# Designing a minibinder against an anaerobic ribonucleotide reductase activator

The target is the anaerobic ribonucleoside-triphosphate reductase-activating protein from Actinomycetes. The site is made mostly of loops, which offer exposed backbone, hydrophobic side chains and a few charges. Nothing here has been assayed: every structure and every effect on binding is a model's prediction.

Target sequence: MRIAGVEPESVVDGPGVRFTVFAQGCALQCAGCQNPSSWDPCAGRSVPVGELTTQMDDAVLATGLTLSGGEASQQPAACAELAAHAHRIGWDVWCWSGHTVEALLRRARREADLAGMLEQVDVLVDGPFVLRRRSLTVPWRGSSNQRLIDMPATLAAGRAVEWRGSPEPEPSGSGGRAHGDWWA

Starting binder, 69 residues: MSIRKQKAMHRLYQARSYFTPEQFEQIRDFVRNTEGPSEEEIDSFLSSLGIKDPELIEFLRELFVYYLN

This is the structural model for those sequences.
């Protein structure tokens, strides 16, 4: 897997202490345009997945895996392996993507490895980072257009389902209206 | 790495596509190696990057002021 780095004890990349893997994005999209030779040392390194899973086993303070960095969905087979290992050791899996979940689901119809990766993600932070919509105060989202997606619920529903794991309680009495009886 | 610097790194990685590899590494090193920078130090560093987009400069200034002080 090509990575930009690892933070074995992050407290900012999701709930609790995260083992964060910063996936390297596609070289053609971001940094290869100006000086490919200078870019290559900063483009990350190739690390065997087994080395990363060994580091996960040694990260005794972490309680979850976070897949972040450039674009994890461009390395779906490796990310699926890491995520499956995370679940085997009792961790949850958070993932950042610059794509919307709708776009990822469309790709997953044609890309079996991506479908396998998405099945291993518990929470997806989806959508592009938009500089002019940036916020320093919103938890985990970099810009106001991004969403926290409950991936298992989304896969089951066939449409985006927002994650409701926020520690903030909702006020009682905020009512959903009963939908009309569509049987009638 | 301190919690503040972890937050700065998280935000920097979200914006990674806005930078060349050389700019990104320089910014990352500044975040890792700098504590409590003055406005003059921040301005001097930002000037050295060759970034012309004023909104991107403002993003970096916010990042450094908010998380490195």
């Amino acid at each position: 897997m090509r990575i930009a780095g690892v933070e074995p004890e992050s407290v900012v990349d999701g709930p609790g202490v995260r083992f964060t893997v910063f996936a390297q994005g596609c070289a053609l999209q971001c940094a290869g345009c100006q000086n490919p030779s200078s870019w290559d040392p900063c483009a990350g390194r190739s690390v065997p997945v087994g080395e990363l899973t060994t580091q996960m086993d040694d990260a005794v303070l972490a309680t979850g895996l976070t897949l972040s960095g450039g674009e994890a969905s461009q390395q779906p087979a490796a990310c699926a392996e890491l995520a499956a290992h995370a679940h085997r050791i009792g961790w949850d899996v958070w993932c950042w993507s610059g794509h919307t979940v709708e776009a990822l689901l469309r790709r997953a119809r044609r890309e079996a490895d991506l479908a396998g990766m998405l099945e291993q993600v518990d929470v997806l932070v989806d959508g592009p980072f938009v500089l002019r919509r940036r916020s320093l105060t919103v938890p985990w989202r970099g810009s106001s257009n991004q969403r926290l997606i409950d991936m298992p619920a989304t896969l089951a529903a066939g449409r985006a389902v927002e994650w409701r794991g926020s520690p903030e309680p909702e006020p009682s009495g905020s009512g959903g209206r009963a939908h009309g009886d569509w049987w009638a | 790495m301190s919690i503040r610097k972890q937050k700065a790194m998280h935000r920097l990685y979200q914006a990674r596509s806005y930078f060349t590899p050389e700019q990104f590494e320089q910014i990352r090193d500044f975040v890792r190696n700098t504590e409590g920078p003055s406005e003059e130090e921040i301005d001097s560093f930002l000037s050295s990057l060759g970034i012309k987009d004023p909104e991107l400069i403002e993003f970096l200034r916010e990042l450094f002021v908010y998380y490195l002080n």

The binder begins with its helix 1 against target V11 to D13, W96 and the stretch from F129 to R141. Its helix 4 meets target L131, R134 and L136. Each candidate carries binder mutations made on the incumbent, meaning the best design so far.

1. H10->R replaces a helix 1 histidine that hydrogen-bonds to target D13 and rests on target W96. The candidate is predicted to be about indistinguishable from the incumbent and is not kept. Arginine still lies against W96 but bonds to the backbone of target V12, so one polar contact may simply substitute for another.

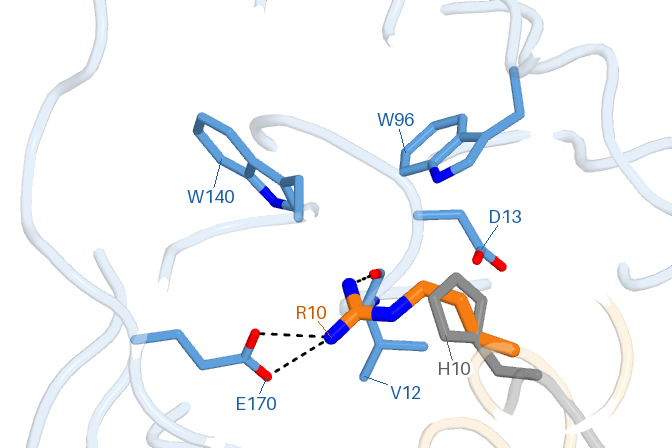
H10->R near target V12, D13 and W96, with the old side chain gray, the new one orange and target residues blue. Here and below, any dashes link polar atoms that lie close in one sampled model; the text follows the consensus of the predictions, so the two can differ.

2. P21->K changes a helix 2 proline that sits against target W39. In the model the variant behaves as a binder equivalent to the incumbent, which stays. Lysine only grazes target S38, suggesting that the proline's contact contributes little.

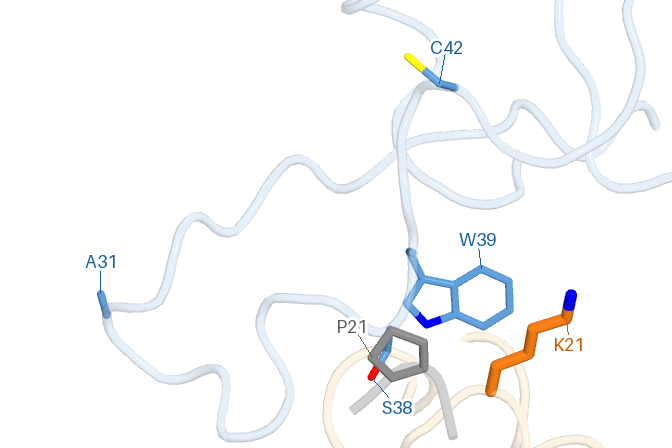
P21->K beside target S38 and W39.

3. R16->A + E62->Q alters a helix 1 arginine that brushes target Q24, G25 and G69 to E71, and a helix 4 glutamate salt-bridged to target R134. The change is computed to be neutral for binding and is dropped. Binder A16 skims target W39, Q62 hydrogen-bonds to target R134, and H10 gains contact with target W140. The hydrogen bond may stand in for the salt bridge.

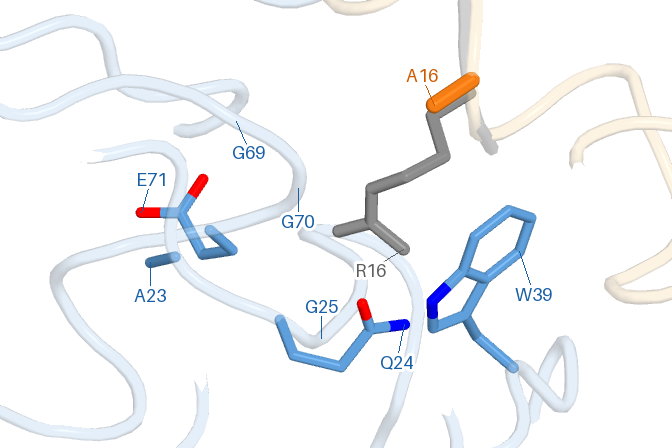
R16->A with target Q24, W39, G70 and E71.

4. Q6->L + H10->Q + R16->A falls entirely in helix 1. Binder Q6 bonds to the backbone of target E9 and V11 and touches V12, while H10 and R16 sit as described above. Predicted affinity is essentially unaltered, and the incumbent stays. The binder shifts, with L6 on target E7, Q10 bonded to target D13 and A16 on target W39. New packing may offset the lost backbone bonds.

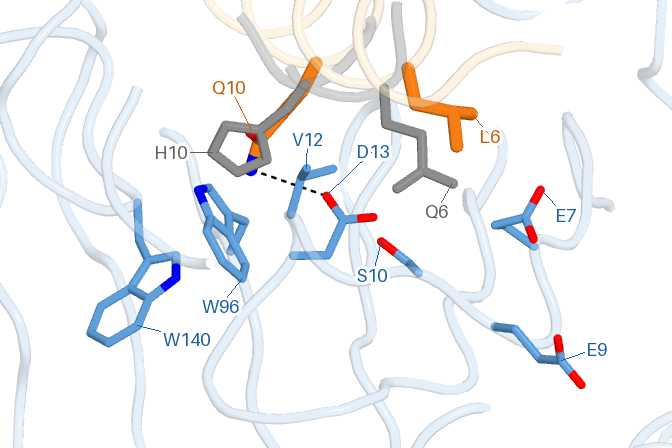
Q6->L and H10->Q among target E7, E9, V12 and D13.

5. E62->Y puts an aromatic ring in place of the glutamate paired with target R134. The variant is expected to associate far less readily than the incumbent and is discarded. The model cannot place it reliably, so there are no contacts to inspect. Since glutamine is tolerated in candidate 3, bulk is a likelier cause than lost charge alone.

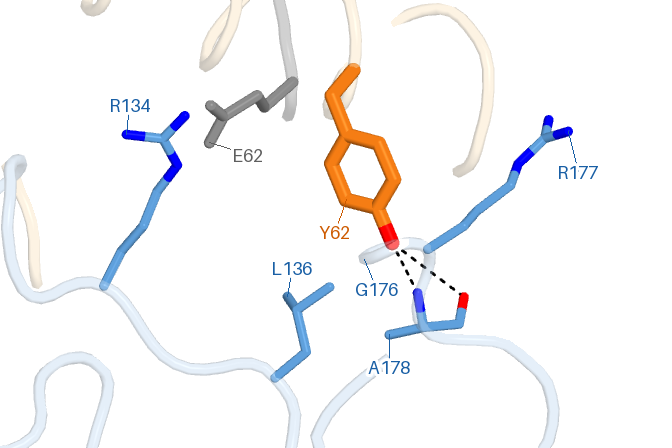
E62->Y near target R134 and L136.

6. F19->Y adds a hydroxyl to a binder loop residue with no lasting target contact. Benchmarked against the incumbent, the variant ranks higher for predicted binding and replaces it. Tyrosine just reaches target N35. Binder H10 and R11 gain bonds to the backbone of target V12 and L136, respectively, while K7 loses its packing on target V12 and Q14 on target F129. The benefit may be indirect, as the tyrosine's own contact hardly explains it.

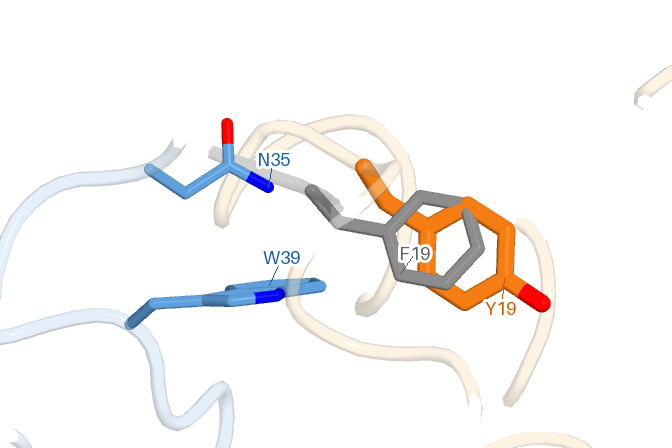
F19->Y beside target N35 and W39.

7. K7->L + H10->Q + Y67->F spans helices 1 and 4. Binder K7 grazes target V12, H10 engages target V12, D13 and W96, and Y67 bonds to the backbone of target L136. The candidate is predicted to bind more tightly, and all three mutations carry forward. In a shifted pose, L7 nestles against target V12, W182 and W183, F67 against target L136 and W183, and Q10 bonds to the target V12 backbone. Binder I3 also reaches W183. Burying this hydrophobic patch plausibly helps, though no single mutation can be credited.

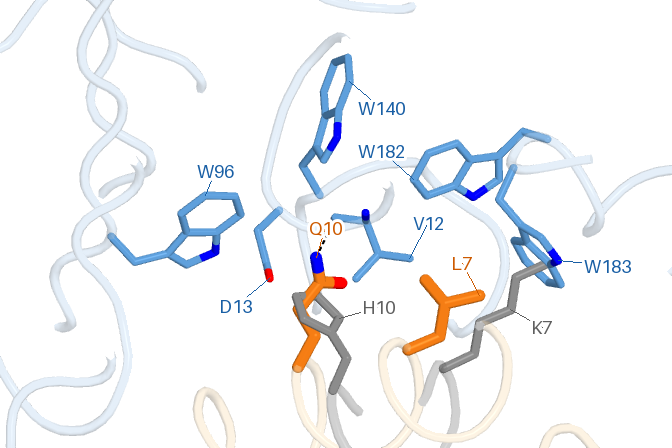
K7->L and H10->Q with target V12, D13, W182 and W183.

8. L56->K + Y66->A changes two helix 4 residues, the first lying on target L131 and the second on target L136 and T137. The modelled variant behaves much like the incumbent and is not adopted. Binder K56 and A66 keep only glancing contact with target L131 and L136. Binder Q6 and Q10 find backbone bonds at target E9 and W140, which may compensate.

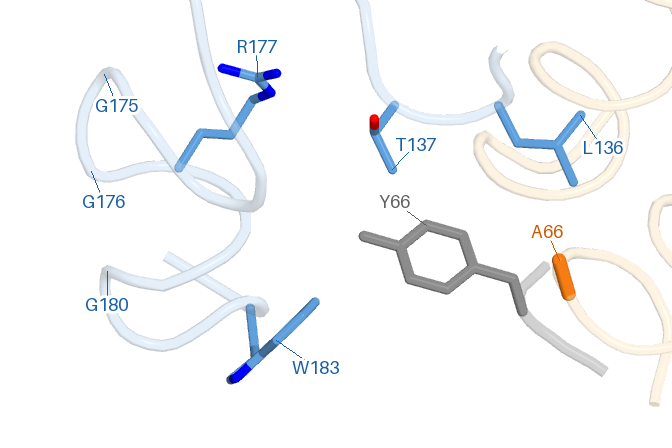
Y66->A near target L136, T137 and W183.

9. Y13->F removes the hydroxyl from a helix 1 ring seated on target F22 and G69. The change is predicted to be neutral for binding, so tyrosine stays. Phenylalanine keeps the G69 contact but not the one with F22, and binder L63 gains packing on target L136. The hydroxyl appears dispensable.

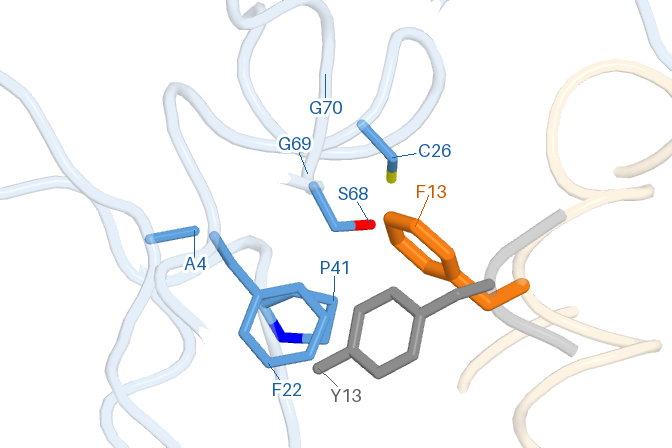
Y13->F beside target F22 and G69.

10. E55->Y + N69->D changes a helix 4 glutamate that contacts target L131 and R132 and pairs with R134, along with the binder's last residue, which has no stable contact. Predicted affinity is severely compromised, and neither mutation is kept. No dependable bound structure emerges. As in candidate 5, tyrosine replaces a partner of target R134, which makes E55->Y the likelier cause, but N69->D is not excluded.

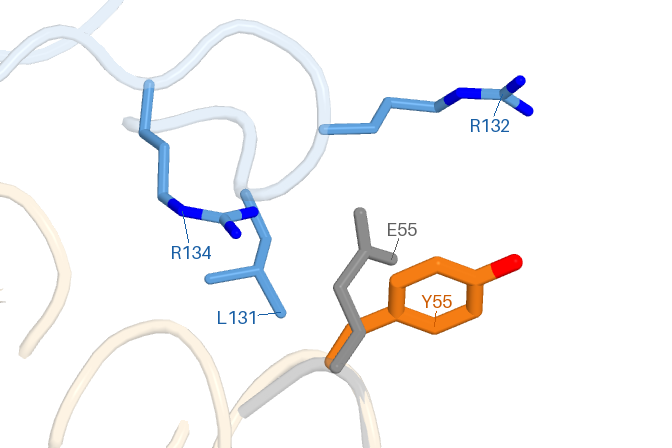
E55->Y, laid onto the earlier design's pose, with target L131, R132 and R134.

11. S2->D + Y66->A changes a loop serine with no persistent target contact and the tyrosine lying on target L136 and T137. The variant is expected to associate more readily and becomes the incumbent. Binder D2 makes no steady contact either, and A66 merely brushes L136, so the contacts do not explain the gain. Aspartate near a helix's amino end can stabilize it, but that is conjecture here, and neither mutation is tried alone.

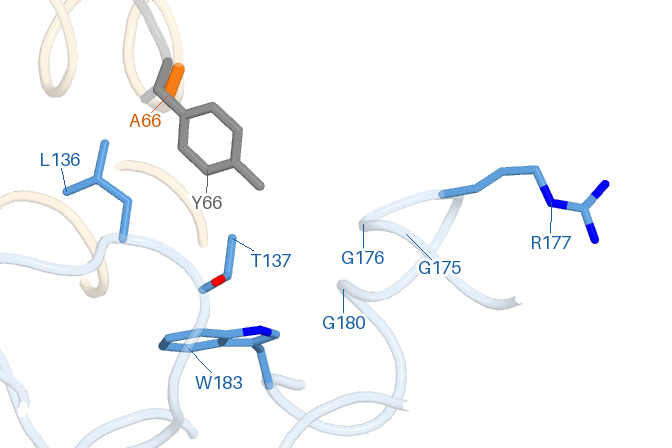
Y66->A with target L136, T137 and W183.

12. E58->W replaces a helix 4 glutamate that, in the incumbent, also forms a salt bridge with target R134. Set against the incumbent, the variant ranks lower for predicted binding and is dropped. Tryptophan scarcely meets R134, and binder Y18 loses its bond to the target F129 backbone, although R16 gains contact with target C26 and W39. The large ring seems a poor exchange for a charge pair.

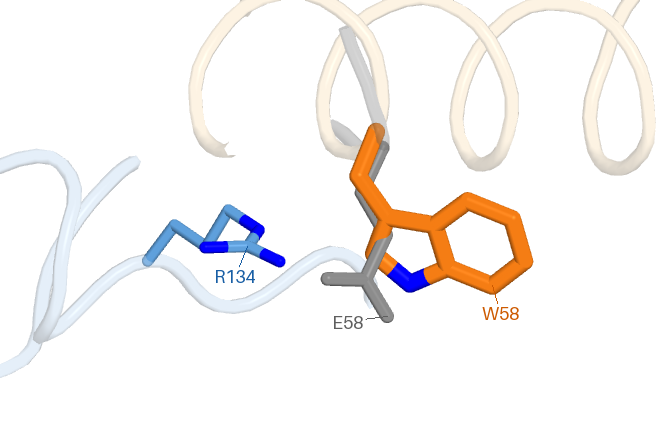
E58->W beside target R134.

13. Q10->H + R16->Q + F67->Y restores two starting residues and changes a third. Binder Q10 bonds to the target V12 backbone, F67 lies on target L136, and R16 by now bonds to the target G70 backbone and pairs with E71. Binding is predicted to be far looser, so the incumbent stays. Binder H10 engages target D13, W96 and W140, and Y67 bonds to the target L136 backbone. Binder Q16 bonds to the backbone of target G69 and G70 without the salt bridge, and Q14 loses contact with target W96 and G142. These losses may matter, but the mutations cannot be separated, and removing R16 is tolerated earlier, when its contacts are faint.

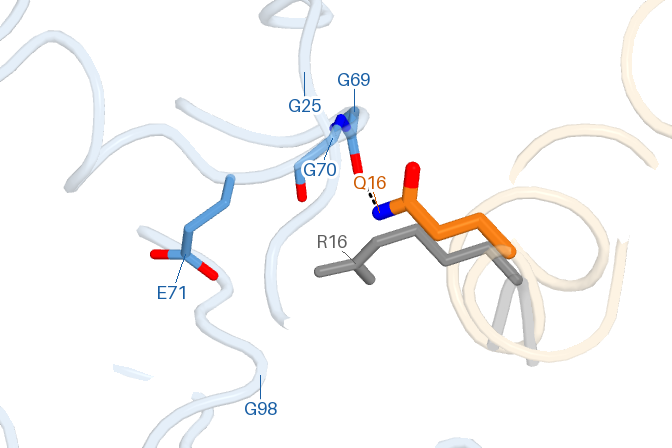
R16->Q among target G69, G70 and E71.

14. Q10->E puts a negative charge on the side chain that bonds to the target V12 backbone. In the model the variant behaves as a compromised binder, and it is not kept. Glutamate touches V12 but loses the bond. Unlike histidine, arginine and glutamine, its side chain normally cannot donate a hydrogen bond, and nearby target D13 may repel it.

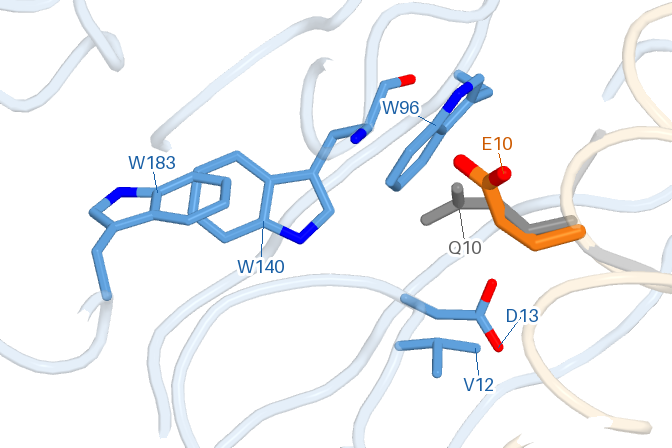
Q10->E near target V12, D13 and W96.

15. Q6->I + E62->Q changes a glutamine resting on target V12 and a glutamate paired with target R134. The change is predicted to hurt binding greatly and is rejected. The model finds no trustworthy placement. Beta-branched isoleucine may suit helix 1 less well than the leucine of candidate 4. However, E62->Q is seen to be tolerated only in an earlier design, alongside R16->A, so either mutation or both could be responsible.

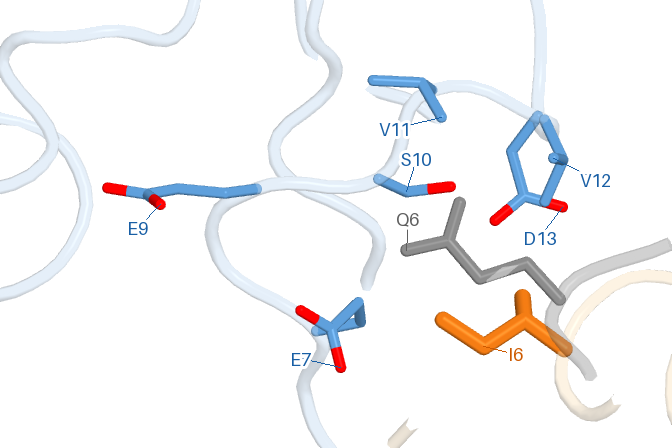
Q6->I with target E9, V11 and V12.

The best design overall is candidate 11, which is predicted to bind far better than the start. It carries S2->D + K7->L + H10->Q + F19->Y + Y66->A + Y67->F.

Final binder: MDIRKQLAMQRLYQARSYYTPEQFEQIRDFVRNTEGPSEEEIDSFLSSLGIKDPELIEFLRELFVAFLN

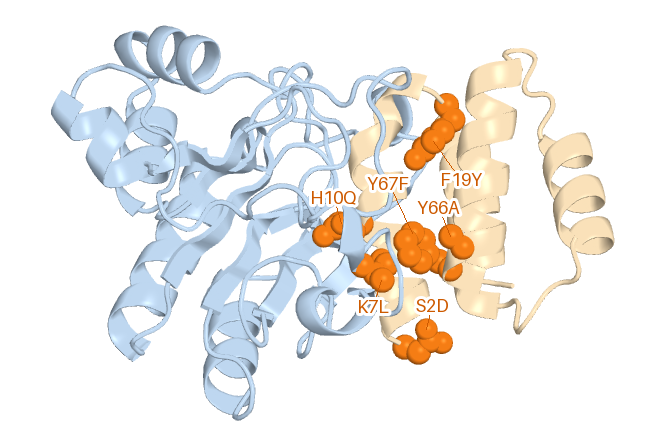
The final complex, with the target pale blue, the binder pale orange and side chains that differ from the start as orange spheres.

The predictions favor a binder whose helix 1 donates hydrogen bonds to the target's loop backbone, through Q10, R11, Q14, R16 and Y18, with R16 also pairing with target E71. They favor hydrophobic cover around those bonds: binder L7 on target V12 and W183, Y18 and F59 on target F129 and L131, and F67 on target L136. Binder R11, Q14, Y18 and F59 are never mutated, so their importance is inferred from contacts alone. Tyrosine is preferred to phenylalanine at binder position 19, either ring serves at 13, and position 66 can be small.

On helix 4, the predictions favor keeping binder E55, E58 and E62 around target R134. The main things to avoid are bulky aromatics at those three positions and an acid at binder position 10.